The target was a Rieske (2Fe-2S) protein from Sphingomonadales, possibly a single domain of it.

Target sequence: MIKDAETVKIAVAPLTDIPENGTRTFALHGKSVLVARTPAGVFAIENRCSHALQALEGGKLKGFHIFCPAHGVRFDMRDGSAMGRLTKLPINVWDVEIIDGVIHIGIDVE

Starting nanobody, numbered sequentially rather than by an antibody scheme: QVQLVETGGGLVQPGGSLRLSCTASGFDGNFNRWTWYRQAPGKQRELVAVIRGPRSETNYTDSVRGRFTISRDNTKNMVYLQMNSLKPEDTAVYYCNVFARDSWGQGTQVTVSS

The predicted pose of the binder on its target:
């Protein structure tokens, strides 16, 4: 029998609390979670660039990508993968679903 | 509401192979953790395999490790379970899940019998 990390589903905020084509950061179970609202979708990602450990909040959004404010490392918000050549380390992403206009995030707890 | 549809089950002899598929539809969101469960008659549903995270990290219950392979195609919102070297004890209804839902699809029956 495998042991999987326990995941909790958290109702975080109305989607309307997130600016269109913008972000808002939430503290959830000791994690800084950045929620991005874009025409390409809604994403829940780690609020820390894997290259410089800088917060990603304030980074430019383009499509399903976010650019780190420090050195412009581009991350795919769908799966956390790093693009380009400055780092290959991904960032964490969490499952997100909009249910009745409310953002729900699946967070692993320890 | 999210709908989960499992396919690919069937009747096979011991030692045979099957490939299960799961499609999720009807959601507004982004999912990066997919699971397969199974439920044999008279038993509780048990976790079989998980795939998660940006590196597609996988894990398996001990009884299937080395025989089953979970994979996914995020562009199609699909997850797969390749089952090789099937044994009678693998007989069960197999279910996929996403976002730790309390709702389930119909599942797909896998029967391994000589």
């Amino acid at each position: 029998m495998i042991k999987d990390a326990e995941t909790v589903k958290i109702a975080v905020a109305p989607l309307t609390d997130i600016p269109e084509n913008g972000t808002r950061t939430f503290a959830l179970h000791g994690k800084s979670v950045l929620v991005a609202r874009t025409p390409a979708g809604v994403f829940a990602i780690e609020n820390r660039c894997s290259h410089a450990l800088q917060a990603l909040e304030g980074g430019k959004l383009k499509g399903f990508h976010i650019f780190c404010p420090a050195h412009g490392v581009r991350f795919d918000m769908r799966d956390g993968s790093a693009m380009g050549r400055l780092t290959k380390l991904p960032i964490n992403v969490w499952d997100v679903e909009i249910i009745d206009g409310v953002i729900h995030i699946g967070i692993d707890v320890e | 509401q999210v709908q989960l549809v499992e396919t690919g089950g069937g009747l096979v002899q011991p030692g045979g192979s099957l490939r299960l598929s799961c499609t999720a539809s009807g959601f507004d969101g982004n999912f990066n953790r997919w699971t397969w469960y199974r439920q044999a008659p008279g038993k509780q549903r048990e976790l079989v395999a998980v795939i998660r995270g940006p590196r597609s990290e996988t894990n398996y219950t001990d009884s299937v490790r080395g025989r089953f392979t979970i994979s996914r195609d995020n562009t199609k919102n699909m997850v797969y379970l390749q089952m090789n070297s099937l044994k009678p004890e693998d007989t069960a209804v197999y279910y996929c899940n996403v976002f730790a839902r309390d709702s389930w699809g119909q599942g797909t029956q896998v029967t391994v019998s000589s």

All structures and binding effects below were computed, not measured, and reflect how a prediction model scored each interface.

Mutant 1 was R55F/R101H. Arg55 in the binder's CDR2 had rested on target Pro90, and Arg101 in CDR3 had formed a salt bridge with target Glu97, close to the like charge of Lys9. Predicted binding was greatly reduced. The model could not place the mutant reliably. Losing the bridge, or two positive charges facing an acidic surface, may have been responsible.

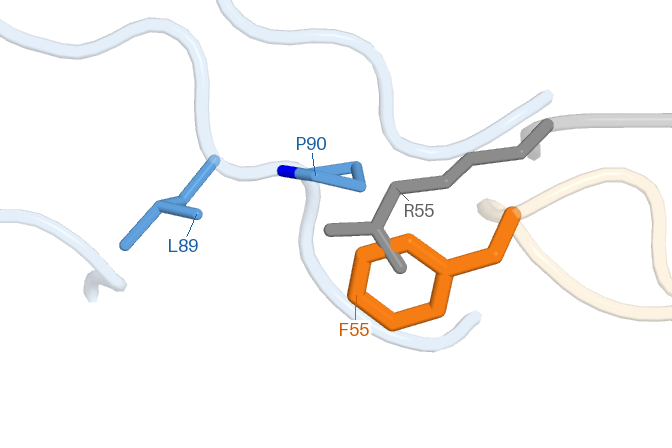
R55F beside target Leu89 and Pro90, with the old side chain gray, the new one orange and target residues blue. Each close-up shows one of several predicted models, with close polar atoms joined by dashes; the text counts only contacts that most of the models share.

Mutant 2 carried V98T/F99S in CDR3. Binder Val98 had no consistent contact, whereas Phe99 lay across target Lys9, Asp95, Glu97, His104, Ile105 and Gly106. The pair was far inferior by the score, with no dependable pose. Serine probably could not fill the space left by the ring, although Thr98 may also have contributed.

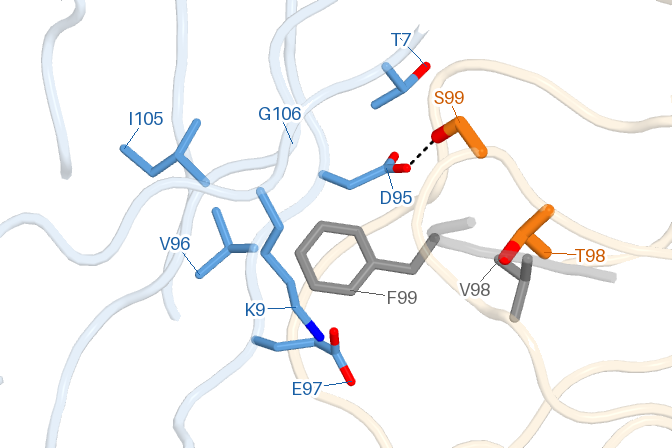
F99S and V98T near target Lys9, Asp95, Glu97 and Ile105.

Mutant 3 combined D28E/N59L. Asp28 in CDR1 had packed against target Ile98 and shared a backbone hydrogen bond with it, while Asn59 in CDR2 had touched target Ile2. Predicted binding improved, and this became the incumbent. Glu28 kept both interactions and reached target Val42, and Leu59 contacted target Ile2 and Asp4. Binder Thr61 also met Ile2, though binder Asn32 lost its hydrogen bond to the target's Arg78 backbone. The longer glutamate and the nonpolar leucine plausibly covered more hydrophobic surface, but their effects were not separated.

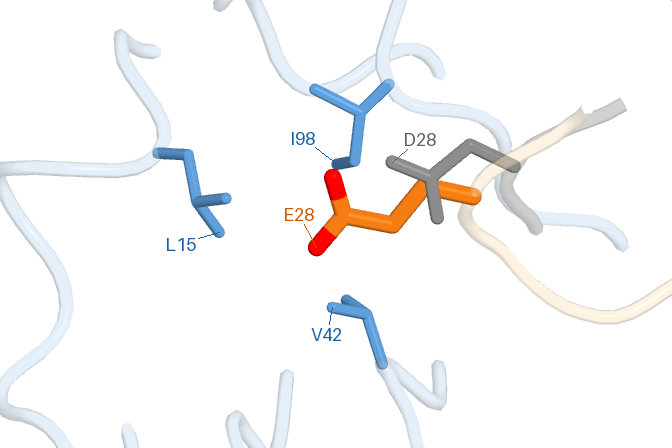
D28E with target Leu15, Val42 and Ile98.

Mutant 4 was G29F alone. This CDR1 glycine had only grazed target Val42, Val96 and Glu97. The substitution was predicted to impair binding severely. Despite its size, Phe29 merely brushed Val96 and Glu97. The contacts explained little, but the loop may have needed glycine's small size or backbone freedom.

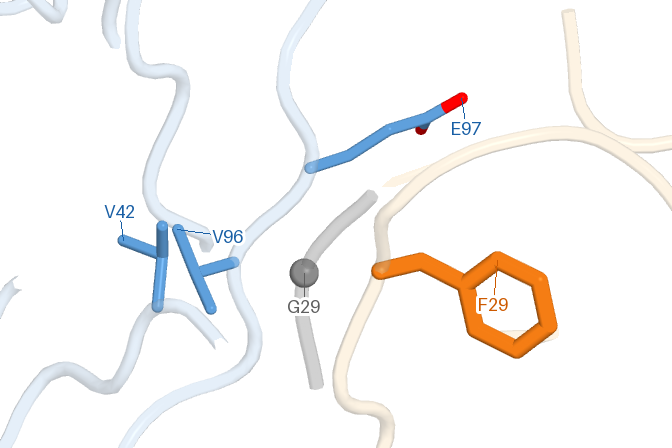
G29F next to target Val42, Val96 and Glu97.

Mutant 5 introduced F27W/P54H. Phe27 in CDR1 had leaned on target Glu97, and Pro54 in CDR2 on the target loop of Pro90, Ile91 and Asn92. It was much inferior to the incumbent by the score, and its placement was uncertain. Both replacements were larger, and histidine also gave up proline's backbone constraint, so either could have disturbed the fit.

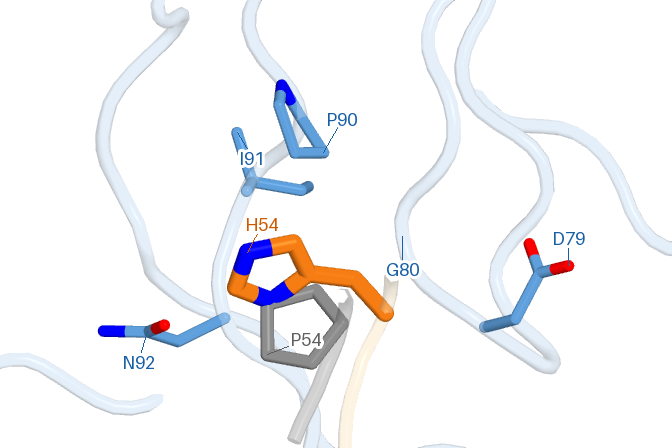
P54H by target Pro90, Ile91 and Asn92.

Mutant 6, E28I/L59N, replaced the binder glutamate that touched target Val42 and Ile98 and the leucine that touched target Ile2 and Asp4. Predicted binding fell sharply, and no reliable complex emerged. Asn59 had been tolerated in the starting design, which cast more suspicion on Ile28. Its branched side chain may have strained the backbone pairing with Ile98.

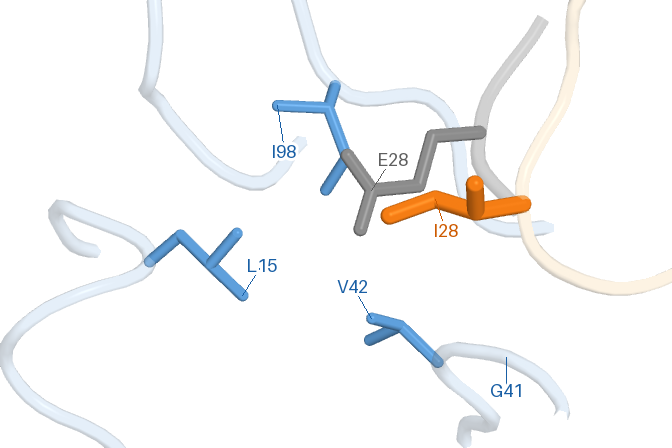
E28I near target Leu15, Val42 and Ile98.

In mutant 7, F27H/R52Q, the binder exchanged the ring against target Glu97 and the CDR2 arginine that formed a salt bridge with target Asp4. This was predicted to impair binding heavily. The pose was unresolved. Neutral glutamine could not keep the ion pair, a plausible cost alongside the more polar ring at 27.

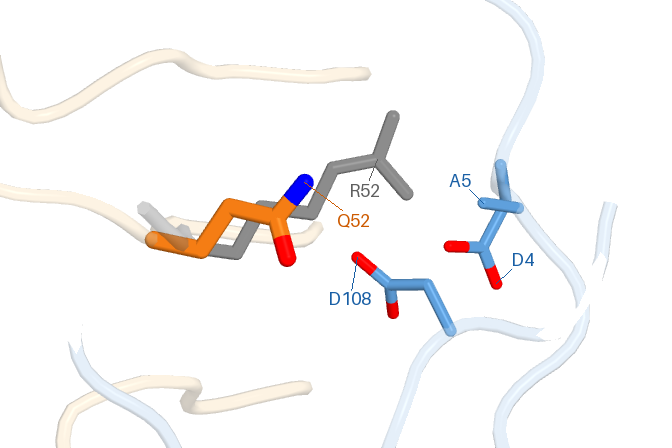
R52Q facing target Asp4, Ala5 and Asp108.

Mutant 8 was F27L/R101D. Binder Phe27 had packed on target Glu97, while Arg101 had no persistent contact in the incumbent. The score put the mutant far behind, with no trustworthy pose. Leucine lacked the flat aromatic face, and Asp101 may have been repelled by Glu97, the partner of Arg101 in the starting design.

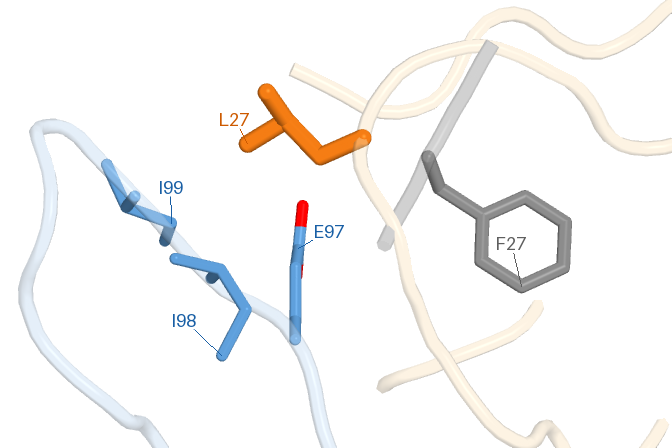
F27L alongside target Glu97, Ile98 and Ile99.

Mutant 9 made the CDR2 substitutions R52M/P54I, where arginine had paired with target Asp4 and proline had met target residues Pro90 to Asn92. Predicted binding was strongly reduced, and the model settled on no clear arrangement. Methionine offered length without charge, and isoleucine may have altered the turn.

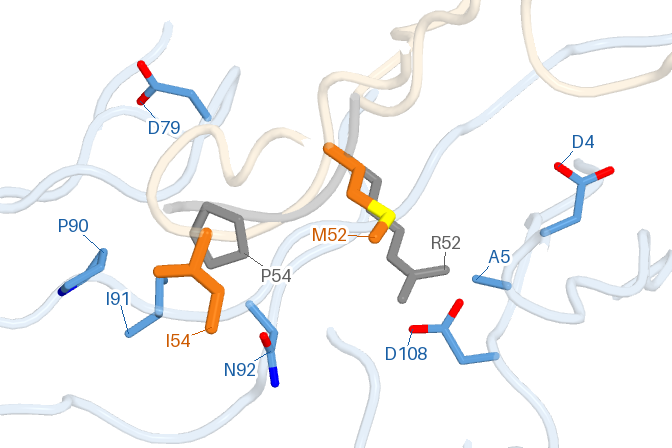
P54I and R52M with target Asp4, Pro90, Ile91, Asn92 and Asp108.

Mutant 10 paired R55V/F99L. Binder Arg55 had touched target Pro90, and Phe99 had covered the patch around target Lys9 and Ile105. The mutant was far inferior by the score and could not be docked with confidence. Hydrophobicity alone may not have sufficed at 99, though the shortened side chain at 55 confounded that reading.

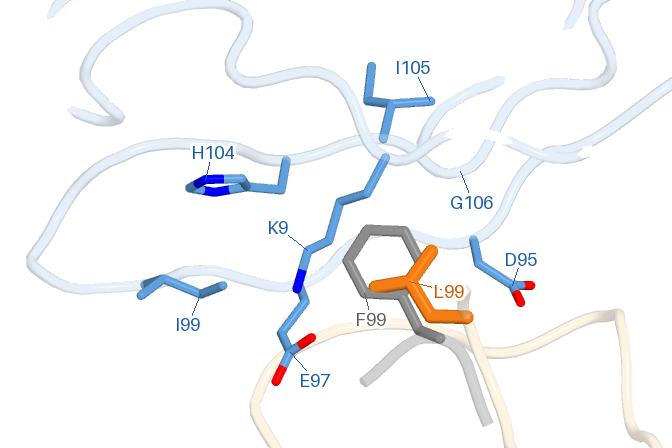
F99L over target Lys9, His104, Ile105 and Gly106.

Mutant 11, R52M/F99L, changed the binder's partner for target Asp4 and the same CDR3 ring. Again predicted binding dropped steeply, leaving no credible pose. Losing a salt bridge and a broad packing surface was the likely reason, but neither substitution had been tested alone.

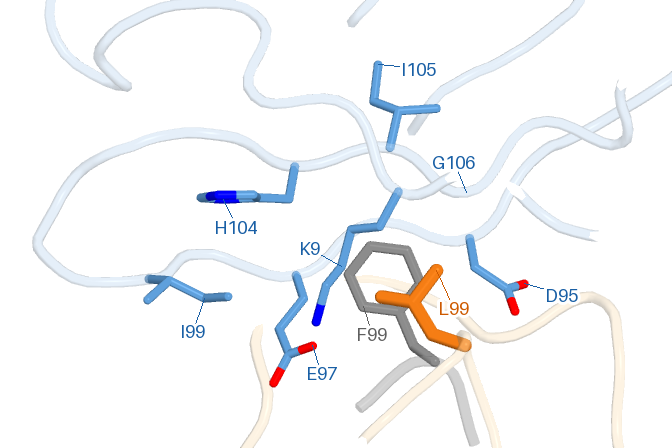
F99L amid target Asp95, Glu97, His104 and Ile105.

Mutant 12 was N32V/R52K. Asn32 in CDR1 had hydrogen-bonded through its backbone to target Asp95, and binder Arg52 had bridged to target Asp4. It was superior by the score and replaced the incumbent. Val32 retained the backbone bond and added packing on target Val93 and Trp94, while Lys52 preserved the salt bridge. The gain may have come from a nonpolar side chain meeting nonpolar neighbors, although lysine could have shared the credit.

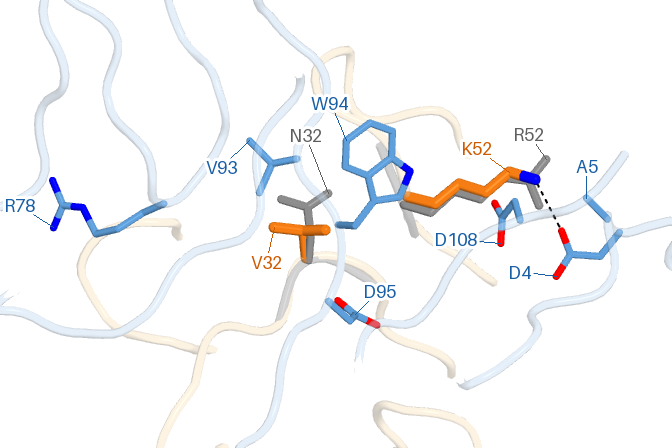
N32V and R52K with target Asp4, Val93, Trp94 and Asp95.

Mutant 13 brought in E28Y/P54Y, at the binder positions touching target Ile98 and the target's Pro90 loop. These substitutions were predicted to impair binding greatly. No well-defined complex was found, perhaps because one or both sites lacked room for a tyrosine.

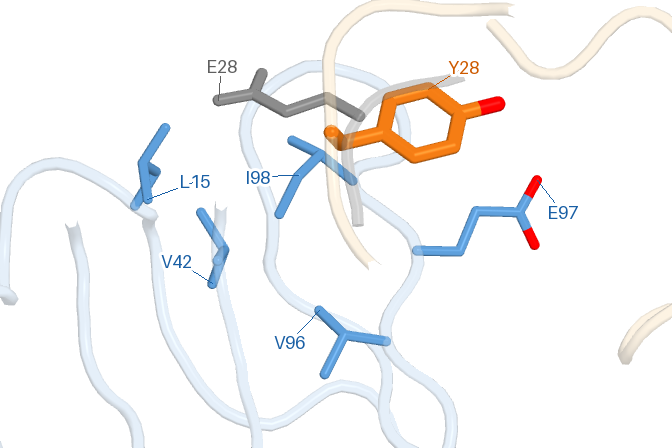
E28Y close to target Val42, Glu97 and Ile98.

Mutant 14 was the single substitution R33K in CDR1. The arginine had formed salt bridges with target Asp4 and Asp108, plus a backbone hydrogen bond to target Asp95. Predicted binding was improved, making this the incumbent. Lys33 kept all of these, added a hydrogen bond to target Thr7 and packed against Asp108. Its compact charged tip apparently fitted among these polar groups better than arginine's broad one.

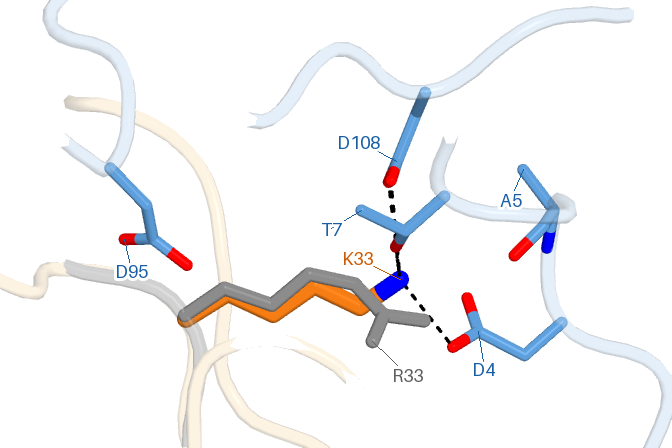
R33K among target Asp4, Thr7, Asp95 and Asp108.

Mutant 15 tested L59Y/F99Y. Binder Leu59 had contacted target Ile2 and Asp4, and Phe99 had occupied its usual patch, with a backbone hydrogen bond to target Lys9. The result was far inferior by the score. Tyr59 touched target Ile2 and Lys3 but not Asp4. Tyr99 gained a hydrogen bond to the target's Ile105 backbone but lost the Lys9 bond and the Glu97 contact. Binder Lys33 and Asn74 also stopped packing on target Asp108 and Asp79, respectively, suggesting that the added bulk had shifted the interface.

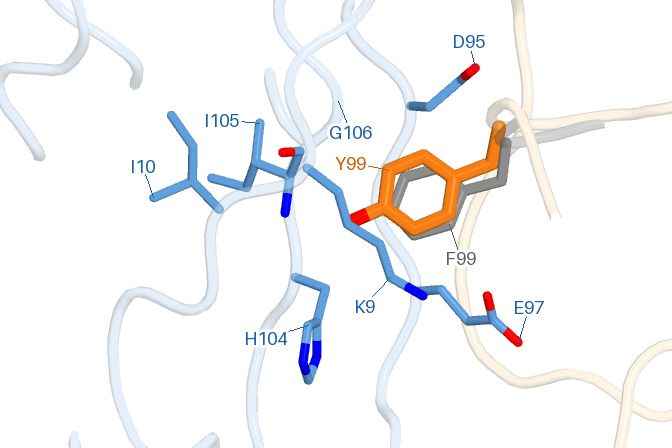
F99Y with target Lys9, Glu97, His104 and Ile105.

Mutant 16 carried N30D/K33F in CDR1. Asn30 had packed on target Phe43 and hydrogen-bonded to the backbones of target Arg78 and Val96, while Lys33 had engaged target Asp4, Thr7, Asp95 and Asp108. Predicted binding was drastically reduced, with no secure pose. Aspartate lacked asparagine's side-chain hydrogen bond donor, and phenylalanine could not pair with the acids, so either loss might have mattered.

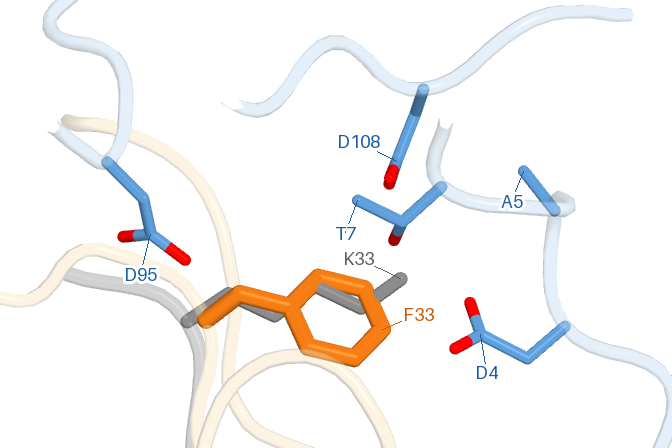
K33F, laid onto the earlier design's pose, near target Asp4, Thr7 and Asp108.

Mutant 17 was F31P/P54F. Phe31 in CDR1 had lain against target Asp95 and Glu97, and binder Pro54 against target Pro90, Ile91 and Asn92. It scored far below the incumbent, and its binding mode was undetermined. Proline may have distorted a stretch rich in backbone hydrogen bonds, while Phe54 may have crowded the target loop.

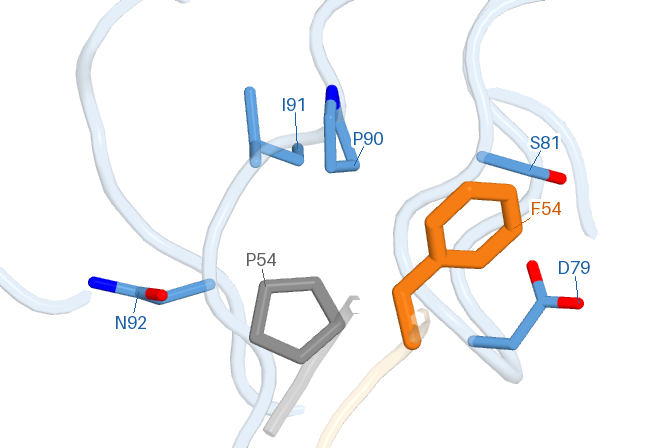
P54F against target Pro90, Ile91 and Asn92.

Mutant 18 combined F27R/L59M. Binder Phe27 had packed on target Glu97, and Leu59 on target Ile2 and Asp4. The pair was predicted to impair binding substantially. Met59 kept both contacts, whereas Arg27 made no lasting contact despite the nearby acid. Loss of the aromatic ring therefore seemed the likelier cause.

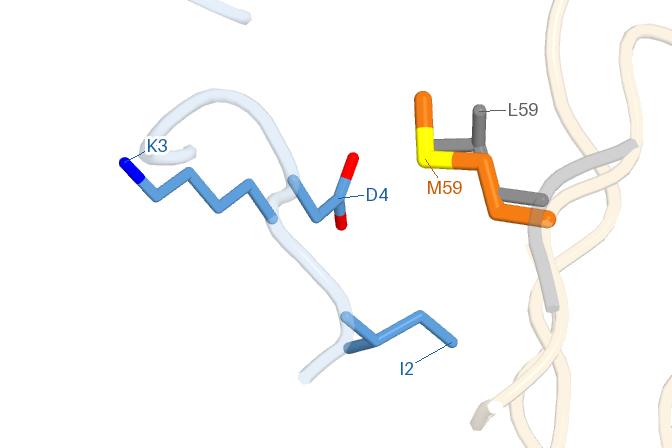
L59M beside target Ile2, Lys3 and Asp4.

The best design overall was mutant 14, which carried D28E/N32V/R33K/R52K/N59L. It was far superior to the starting nanobody by the score, and its interface was predicted with confidence.

Final sequence: QVQLVETGGGLVQPGGSLRLSCTASGFEGNFVKWTWYRQAPGKQRELVAVIKGPRSETLYTDSVRGRFTISRDNTKNMVYLQMNSLKPEDTAVYYCNVFARDSWGQGTQVTVSS

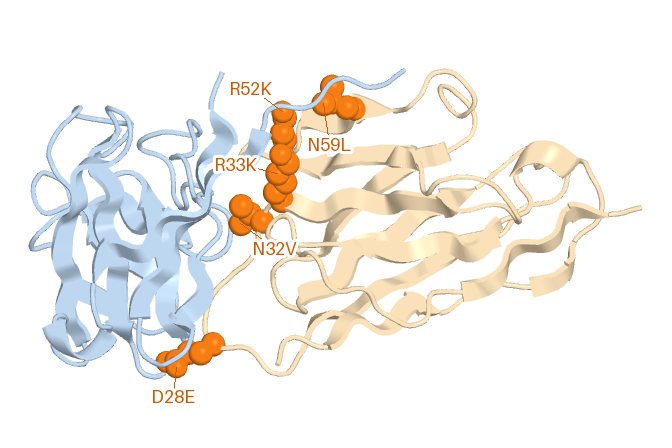
The final complex, with the target pale blue, the binder pale orange and the side chains that differ from the start as orange spheres.

For this target, the predictions favored a CDR1 that hydrogen-bonded through its backbone at binder positions 28, 30, 32 and 33 to target Ile98, Val96 and Asp95. The preferred side chains were glutamate at 28, glycine at 29, asparagine at 30 and a small nonpolar valine at 32, against target Val93 and Trp94. Positive charge at binder 33 and 52 suited the acidic site around target Asp4 and Asp108, with lysine specifically favored at 33. Phenylalanines at binder 27, 31 and 99 supplied packing around target Glu97, which also paired with binder Arg101. Leu59 covered target Ile2, and Pro54 and Arg55 met the target's Pro90 loop.

The predictions disfavored a bulky ring at binder 29, and also mutants that removed these positive charges, replaced the phenylalanines or enlarged position 54. Apart from the result at 29, those warnings came from paired substitutions and were less certain for any one position. Modest changes that kept existing interactions and added nearby contacts fared best.